The target is nucleoid-associated protein HKBW3S06_00857 from Candidatus Hakubella thermalkaliphila.

Target sequence: MNGNVIKMMGQLKKMQKEVARIQEELSRESFVATSGGGTVRVSVNGNQEVVEVTIDPAALNPEDAEILQDMLVVAINEAMDQSRQAYARKMGDLTASLGLPPGIL

Starting nanobody binder, numbered sequentially along the chain: QVQLQESGGGLVQAGGSLRLSCAASGITSGIYVMAWYRQTPGKQRERIAIIFRSGNTTYVDSVKGRFTISRDDAKNTMYLQMNSLIPEDTAVYYCNLYISRRGDVLAFWGRGTQVTVSS

Structure prediction before any mutation:
């Protein structure tokens, strides 16, 4: 194995460590969205995992099931969008610092 | 075109009562959720009462037992009965409603009505 391949493997290993560090940071970040004026609250971490859902107990009635379902969809999707944007920013900063094309990570 | 109009605000002495109304026009589907918010200068707007189609309600602690939200679906109108008013209740009061469509929740706001409680 020649010296150029060995250097490339070392640089790849350093990049892999940086990605793992960023993903660990993202797992500790919280992105919150509400719907229905706070009737539904959803928390998502930076790795696109739903961490918590809270629902106003007053919304727990068969007559309100449809609005509750729609509020959940809205809040989940908004929190997920925030999480995806944070991930893209952190990985975009890393790729820019390494001179790599956007979106490769 | 959905429009909300609040009324019933004004100046009242501490210990007094007011009844706010919010009339919705341009509604072509059922109103699922209706709420009252208030905002004091320098603070964010806060939800103080909400009423669901089922008739279930939730209030913030500062107004529980003093304020009552109600709705008249035949008139697309919501009310806030405000009793035992204190100077801390002074704020602009906004009505808010939600209409649900599959995969979407549409929110509409009134322009607000001033309530001033004098000591």
């Amino acid at each position: 194995m020649n010296g150029n391949v060995i250097k490339m493997m070392g640089q790849l290993k350093k990049m892999q460590k940086e990605v793992a560090r960023i993903q660990e940071e993202l797992s500790r970040e919280s992105f919150v969205a509400t719907s229905g004026g706070g009737t539904v609250r959803v928390s998502v971490n930076g790795n696109q995992e739903v961490v918590e859902v809270t629902i106003d107990p007053a919304a727990l009635n068969p007559e309100d099931a449809e609005i509750l379902q729609d509020m959940l969809v809205v809040a989940i999707n908004e929190a997920m969008d925030q999480s995806r944007q944070a991930y893209a920013r952190k990985m975009g900063d890393l790729t820019a610092s390494l001179g790599l094309p956007p979106g490769i990570l | 075109q959905v429009q909300l109009q609040e009324s019933g605000g004004g100046l009242v002495q501490a210990g007094g009562s007011l009844r706010l109304s919010c009339a919705a026009s341009g509604i072509t589907s059922g109103i699922y959720v209706m709420a009252w918010y208030r905002q004091t200068p320098g603070k964010q707007r806060e939800r103080i009462a909400i009423i669901f189609r089922s008739g279930n309600t939730t209030y913030v602690d500062s107004v529980k037992g003093r304020f009552t939200i109600s709705r008249d679906d035949a008139k697309n109108t919501m009310y806030l009965q405000m009793n035992s008013l204190i100077p801390e209740d002074t704020a602009v009061y906004y009505c808010n409603l939600y209409i649900s469509r599959r995969g979407d929740v549409l929110a509409f706001w009134g322009r607000g009505t001033q309530v001033t409680v004098s000591s």

All structures and binding effects here come from computation, not measurement.

Q: How is predicted affinity affected by editing the binder's Tyr32 to Glu, Ile50 to Asn, Ser54 to His and Ser100 to Tyr? Tyr32 (CDR1) hydrogen-bonds to target Glu66, Ser54 (CDR2) to target Asp64, and Ser100 (CDR3) to target Asp70. Ile50 (CDR2) is peripheral.

A: Predicted affinity decreases sharply, so the starting design remains the parent, the best so far. No reliable complex emerges. Glu32 may repel the acidic target, and larger rings may not fit where the serines sit.

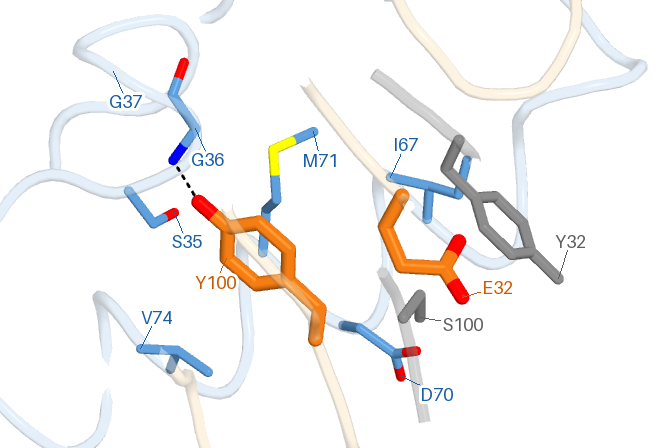
Ser100 to Tyr and Tyr32 to Glu, with old side chains gray, new ones orange, and target residues, including Ile67 and Asp70, blue. In every panel, a dashed line is a polar contact in that particular model; the text goes by what most predictions agree on, which may be fewer bonds.

Q: Is predicted binding preserved, improved or reduced following Ile50 to Val, Phe52 to Arg, Ser54 to Asp and Arg102 to Leu? Phe52 (CDR2) rests against target Thr39, Ala58, Ala59 and Asp64. Arg102 (CDR3) grazes target Asp70.

A: Greatly reduced, in a prediction that leaves the binder's placement uncertain. Plausibly, Arg52 suits the largely nonpolar patch poorly and Asp54 repels target Asp64. The parent stays.

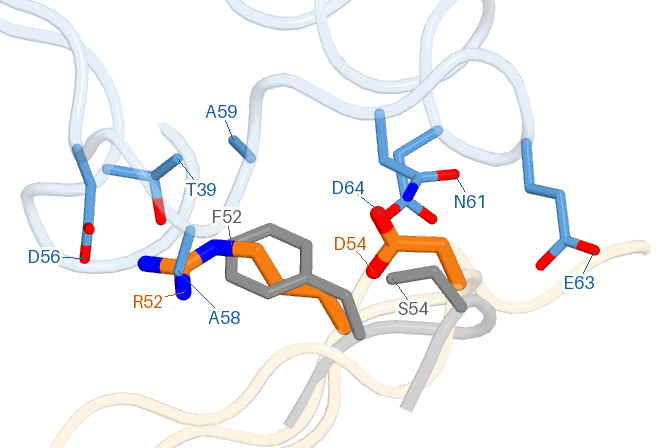
Phe52 to Arg and Ser54 to Asp, laid onto the parent's pose near target Thr39, Ala58 and Asp64.

Q: In your opinion, does Asp104 to Ser push predicted affinity up or down? This CDR3 residue only brushes target Asp70 and Val74.

A: Up, by prediction, and this becomes the parent. Ser104 is equally peripheral. Binder Tyr98 gains target Met71, while binder Tyr32 and Val105 loosen from target Ile67. Removing a negative charge near target Asp70 may help, though the contacts offer no clear explanation.

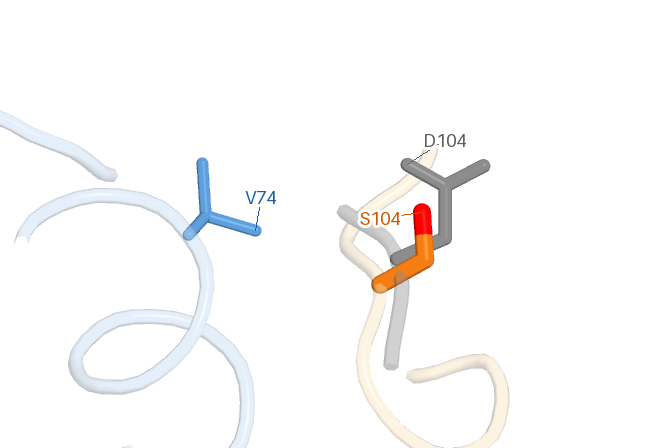
Asp104 to Ser beside target Val74.

Q: Can you tell me what Arg53 to Lys does to predicted affinity? This CDR2 residue hydrogen-bonds to target Asp64 through its backbone.

A: It leaves predicted affinity about unchanged, and the parent stays. Lysine keeps both the backbone bond and the positive charge, which probably makes the two interchangeable.

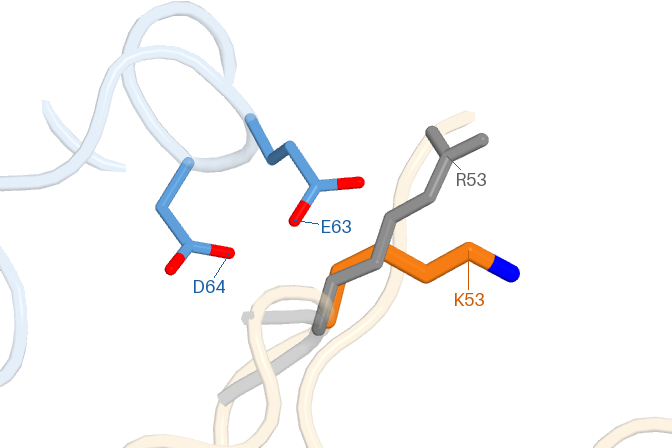
Arg53 to Lys near target Glu63 and Asp64.

Q: What is the predicted effect of Phe52 to His, Arg53 to Tyr, Ile99 to Leu and Gly103 to Phe? The first two meet target Asp64. In CDR3, Ile99 skims target Ile67, and Gly103's backbone bonds to target Asp70.

A: Predicted affinity falls steeply, with no dependable binding pose. A bulky ring replacing glycine could distort CDR3, but any of these edits may contribute. The parent stays.

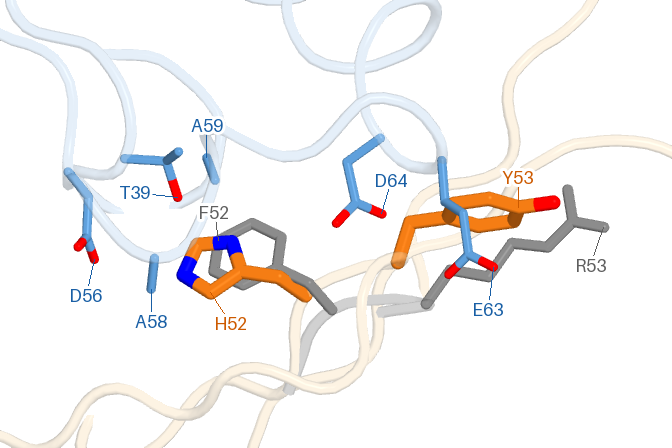
Phe52 to His and Arg53 to Tyr, laid onto the parent's pose near target Thr39, Ala58 and Asp64.

Q: Is predicted binding preserved, improved or reduced following Ile31 to Asn, Thr58 to Ser, Tyr98 to Thr and Ile99 to Glu? Ile31 (CDR1) lies against target Glu66 and Ile67, and Thr58 (CDR2) hydrogen-bonds to target Asp56. Tyr98 (CDR3) touches target Gly36 and Met71 and bonds to the backbone of target Gly37. Ile99 is marginal.

A: Predicted binding improves, and all four edits enter the parent. Asn31 hydrogen-bonds to target Glu66, Ser58 keeps its bond, and Thr98 and Glu99 only graze target Ile67. Binder Tyr37, in the framework, now meets target Gly37, and binder Ser54 adds a backbone bond to target Asp64. Shrinking residue 98 may let the binder settle differently, but no edit can take sole credit.

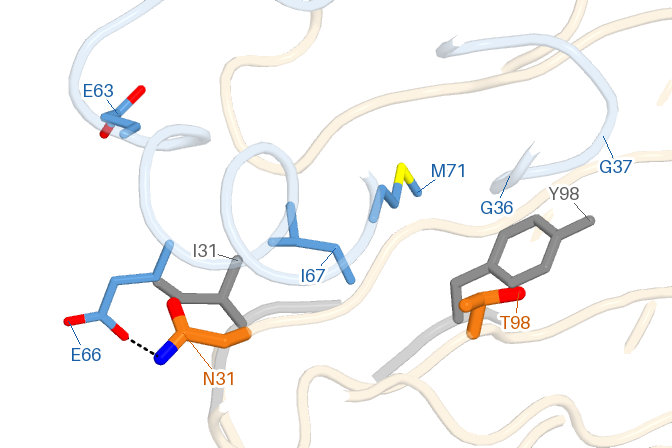
Ile31 to Asn and Tyr98 to Thr near target Gly37, Glu66 and Ile67.

Q: Would you expect Phe52 to His alone to push affinity up or down? The phenyl ring covers target Thr39, Ala58, Ala59 and Asp64.

A: Down, by prediction, so the parent stays. His52 loses target Thr39. Binder Ser54 and Asn56 gain hydrogen bonds to target Asn61 but lose backbone-mediated bonds to target Asp64 and Ala58, respectively. The smaller, more polar ring probably fills this patch less well.

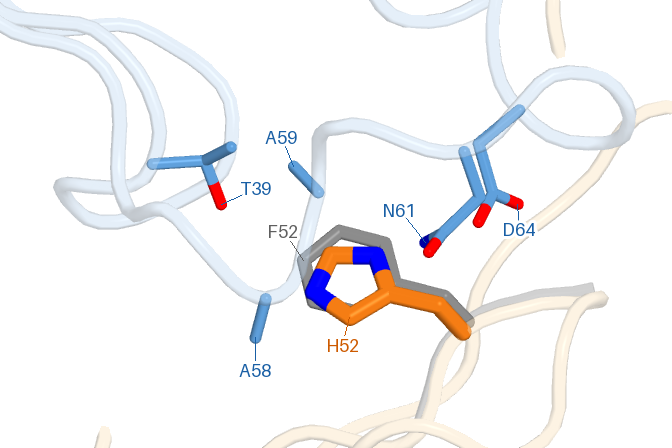
Phe52 to His among target Thr39, Ala58, Ala59 and Asp64.

Q: What do Asn31 to Arg, Ile50 to Leu, Phe52 to Val and Ser58 to Ala do to predicted affinity? Asn31 and Ser58 bond to target Glu66 and Asp56, respectively. Phe52 reaches target Thr39, which Ile50 grazes.

A: They lower predicted affinity greatly, and the parent stays. Arg31 forms salt bridges with target Glu66 and Asp70, and Leu50 remains peripheral. Val52 falls short of target Thr39, and Ala58 lacks the hydroxyl that bonded to target Asp56. These losses may outweigh the new charge pairs.

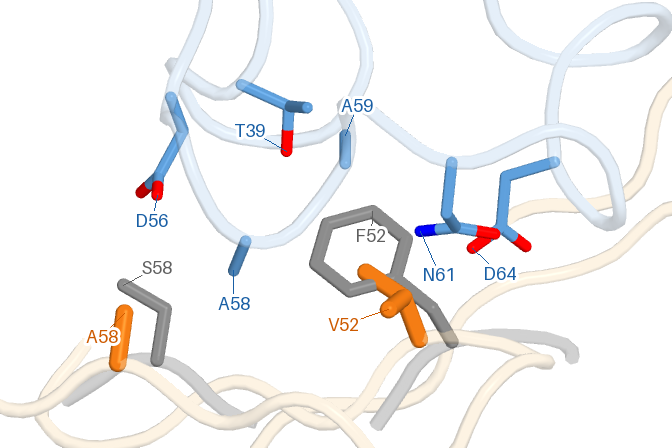
Phe52 to Val and Ser58 to Ala near target Thr39 and Asp56.

Q: How would you evaluate the predicted effect of Gly30 to Asp, Asn31 to Ile, Tyr32 to Asn and Ser104 to Asp? Asn31 bonds to target Glu66, Tyr32 and Ser104 make glancing contacts, and Gly30 (CDR1) has no lasting partner.

A: There is no discernible effect on predicted affinity, and the parent stays. Ile31 trades the hydrogen bond for contact with target Ile67, while the others remain marginal. Apparently the benefit of Ser104 depends on context or is offset here.

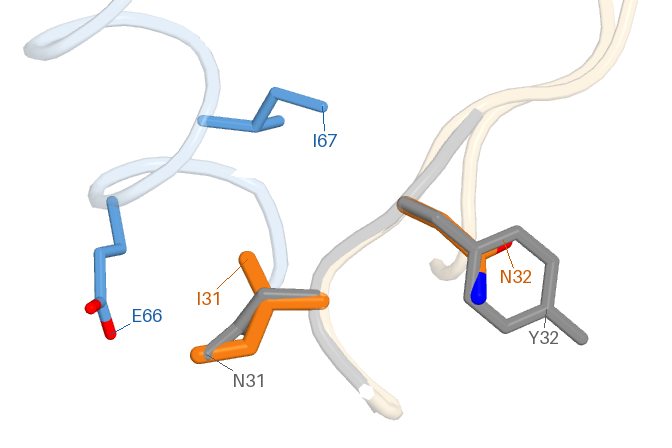
Asn31 to Ile and Tyr32 to Asn beside target Glu66 and Ile67.

Q: Is predicted binding preserved, improved or reduced following Arg53 to Lys in the current parent? Arg53 still bonds to target Asp64 through its backbone.

A: It is predicted to be preserved, and the parent stays. The bond survives, again suggesting that it does not depend on arginine's side chain.

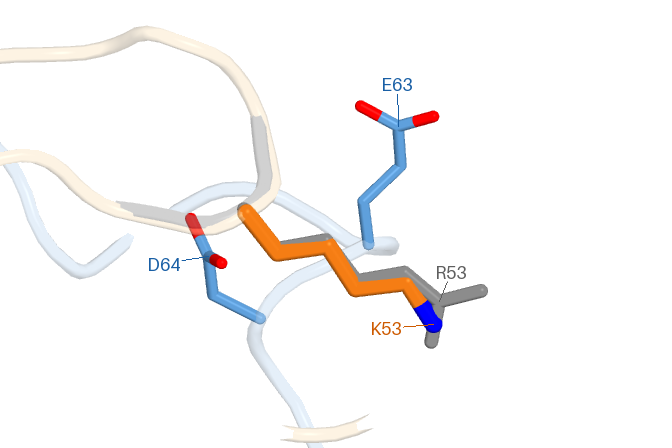
Arg53 to Lys beside target Glu63 and Asp64.

Q: In your view, do Phe52 to Trp, Ser58 to Gly, Ser104 to Lys and Val105 to Tyr push predicted affinity up or down? Phe52 covers the patch around target Ala58, Ser58 bonds to target Asp56, and Ser104 is peripheral. Val105 (CDR3) leans on target Asp70 and Met71.

A: Down, by prediction, so the parent stays. Trp52 extends to target Ile67 and Met71, and Tyr105 reaches target Ser35, Gly36 and Val74. Lys104 stays marginal, while Gly58 lets go of target Asp56. That lost bond, or crowding by the larger rings, may outweigh the broader contact.

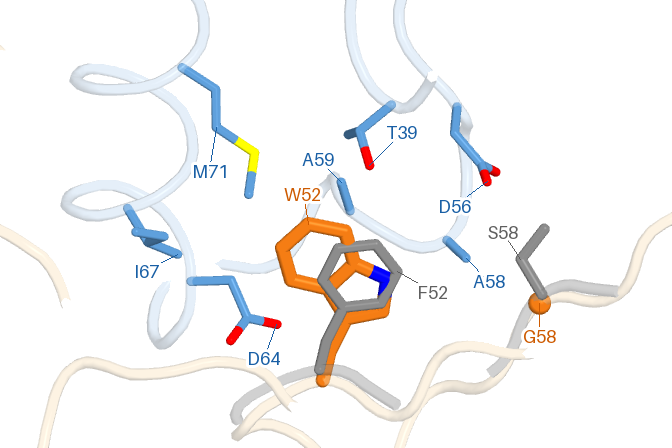
Phe52 to Trp and Ser58 to Gly near target Asp56, Ile67 and Met71.

Q: Can you tell me what Ile50 to Tyr, Ser54 to Tyr, Gly103 to Lys and Ser104 to Asn do to predicted affinity? Ser54 bonds to target Asp64 through both side chain and backbone, Gly103 bonds to target Asp70, and the others sit at the margins.

A: They lower predicted affinity sharply, and the parent stays. Tyr50 gains a hydrogen bond to target Asp56, and Lys103 keeps the backbone bond. Tyr54, however, rests against target Glu63, and both it and binder Arg53 lose their bonds to target Asp64. Position 54 probably has too little room for a ring.

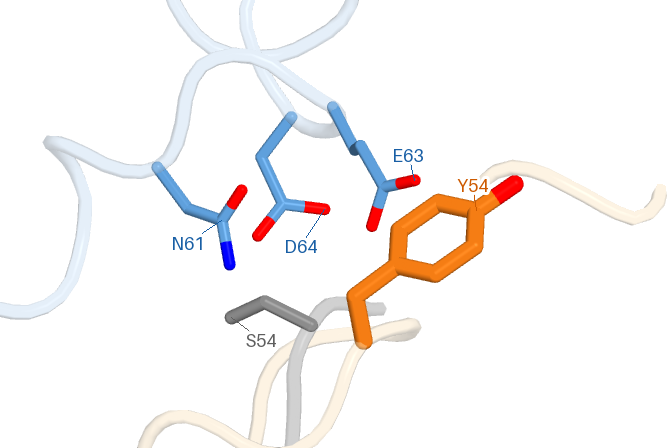
Ser54 to Tyr near target Asn61, Glu63 and Asp64.

Q: What is the predicted effect of Phe52 to Leu, Ser100 to Arg, Gly103 to Leu and Val105 to Ile? Phe52 reaches target Thr39, and the other three all meet target Asp70.

A: Predicted affinity decreases greatly, and the parent stays. Arg100 forms salt bridges with target Glu66 and Asp70, and Ile105 adds target Val74. But Leu52 misses target Thr39, Leu103 loses its hold, and binder Asn31 leaves target Glu66. Again, salt bridges seem unable to offset a disturbed fit.

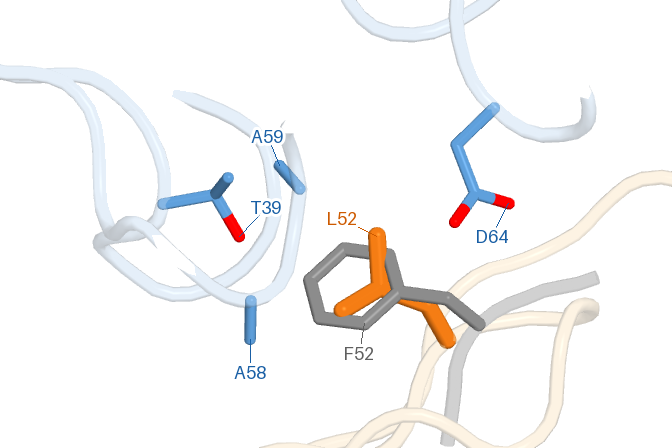
Phe52 to Leu among target Thr39, Ala58, Ala59 and Asp64.

Q: Is predicted binding preserved, improved or reduced following Val33 to Ala? This CDR1 residue sits against target Ile67.

A: It is preserved in the prediction, and the parent stays. Ala33 only brushes target Ile67, and binder Tyr37 loses target Gly37, suggesting that neither contact is essential.

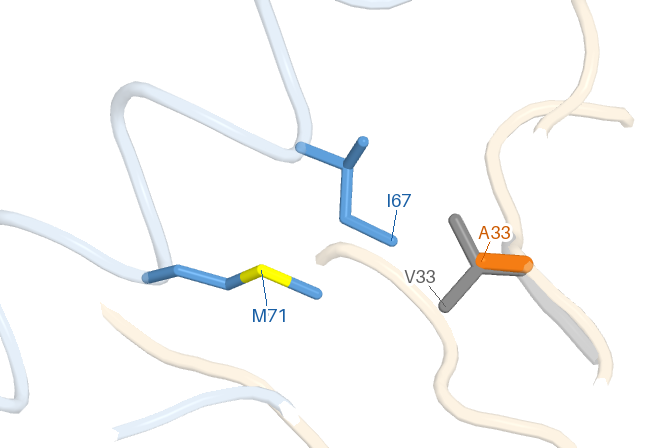
Val33 to Ala near target Ile67 and Met71.

Q: Do you think Asn31 to Ile, Arg53 to Lys, Thr98 to Asp and Ala107 to Val push predicted affinity up or down? Asn31 and Arg53 bond to target Glu66 and Asp64, respectively. Thr98 grazes target Ile67, and Ala107 (CDR3) has no steady partner.

A: Neither direction, the prediction suggests, so the parent stays. Ile31 lies against target Glu66 and Ile67, Lys53 keeps the backbone bond, and Asp98 and Val107 contribute little contact. The central interactions appear undisturbed.

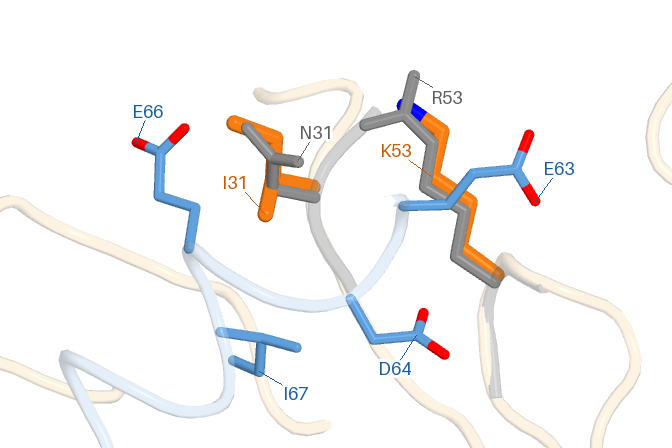
Asn31 to Ile and Arg53 to Lys near target Asp64, Glu66 and Ile67.

Q: What does Asn31 to Pro do to predicted affinity? The asparagine both touches and hydrogen-bonds to target Glu66.

A: It leaves predicted affinity essentially unchanged, and the parent stays. Proline keeps the contact without the bond, so that bond is unlikely to explain the gain in the step that introduced Asn31.

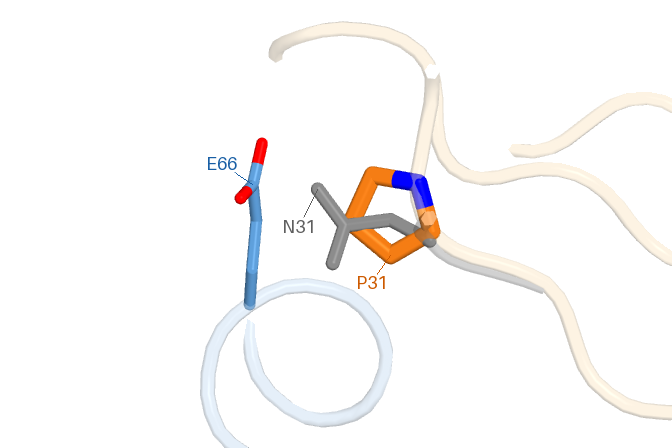
Asn31 to Pro beside target Glu66.

Q: How is predicted affinity affected by Ile50 to Met, Phe52 to Leu, Ser100 to Asp and Ser104 to Thr? Phe52 reaches target Thr39, Ser100 touches target Ile67 and bonds to target Asp70, and the others are peripheral.

A: Predicted affinity decreases, and the parent stays. Met50 and Thr104 remain marginal. Leu52 again misses target Thr39, while Asp100 replaces a hydrogen bond with a negative charge close to target Glu66 and Asp70. Poorer filling and repulsion probably both contribute.

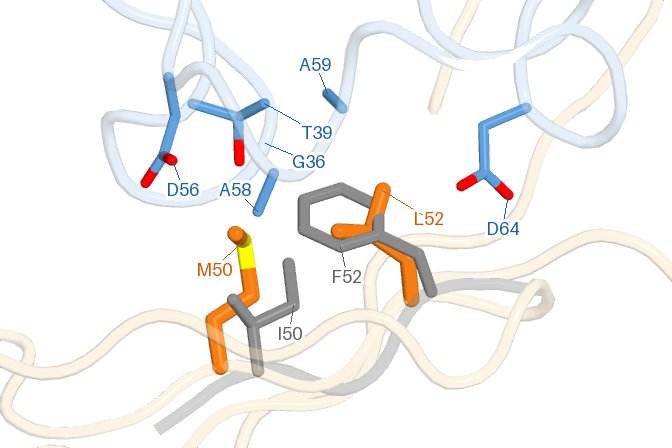
Phe52 to Leu and Ile50 to Met near target Thr39, Asp56 and Ala58.

Q: Is predicted binding preserved, improved or reduced following Asn31 to His, Ser54 to Thr, Gly103 to Arg and Val105 to Lys? The old residues meet target Glu66, Asp64, Asp70 and Met71, respectively.

A: Predicted binding is greatly reduced, with no trustworthy complex to inspect, and the parent stays. Long charged side chains may disrupt CDR3 despite the acidic surface nearby, though the edits cannot be separated.

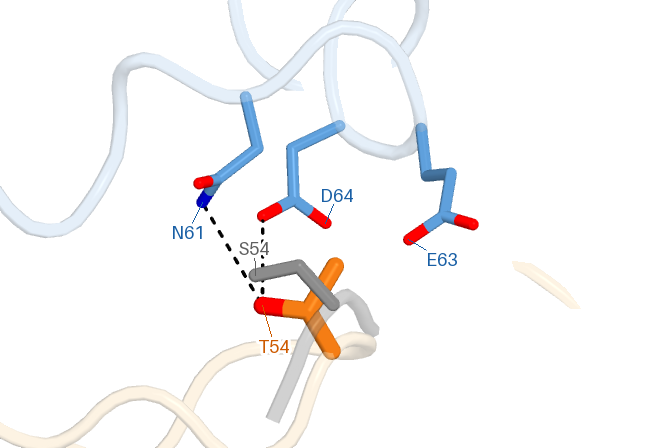
Ser54 to Thr near target Asn61, Glu63 and Asp64.

The best design overall carries Ile31 to Asn, Thr58 to Ser, Tyr98 to Thr, Ile99 to Glu and Asp104 to Ser. It is predicted to bind far better than the starting nanobody, with a confidently modelled interface.

Final sequence: QVQLQESGGGLVQAGGSLRLSCAASGITSGNYVMAWYRQTPGKQRERIAIIFRSGNTSYVDSVKGRFTISRDDAKNTMYLQMNSLIPEDTAVYYCNLTESRRGSVLAFWGRGTQVTVSS

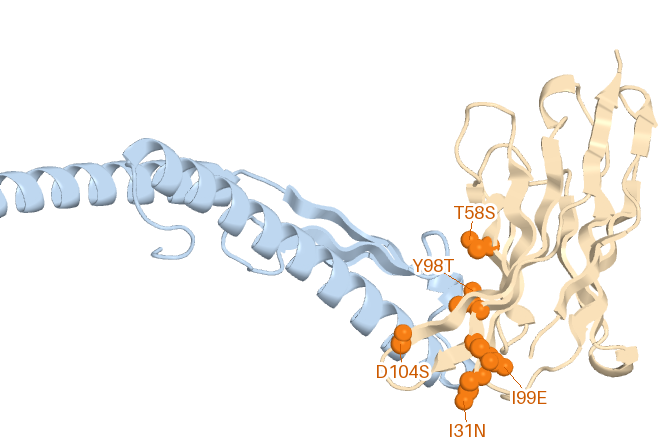
The final complex, with the target pale blue, the binder pale orange and side chains that differ from the start as orange spheres.

For this target, the predictions favor phenylalanine at binder position 52, covering target Thr39, Ala58, Ala59 and Asp64. They also favor small hydroxyl side chains facing the acids: binder Ser54, Ser58 and Ser100 bond to target Asp64, Asp56 and Asp70, respectively. Binder Gly103 offers its backbone to target Asp70, and a compact nonpolar Val105 meets target Met71. Framework Arg47, never edited, forms a salt bridge with target Asp56 and bonds to target Gly36 and Thr39. Binder positions 31, 33 and 53 tolerate some change.

The predictions argue against replacing the binder's Phe52, adding bulk at its positions 54 and 103, removing the hydroxyl at 58, or placing acids at 54 and 100. Apart from Phe52, these warnings rest only on combined edits. Even on this acidic surface, a close fit appears to matter more than extra salt bridges.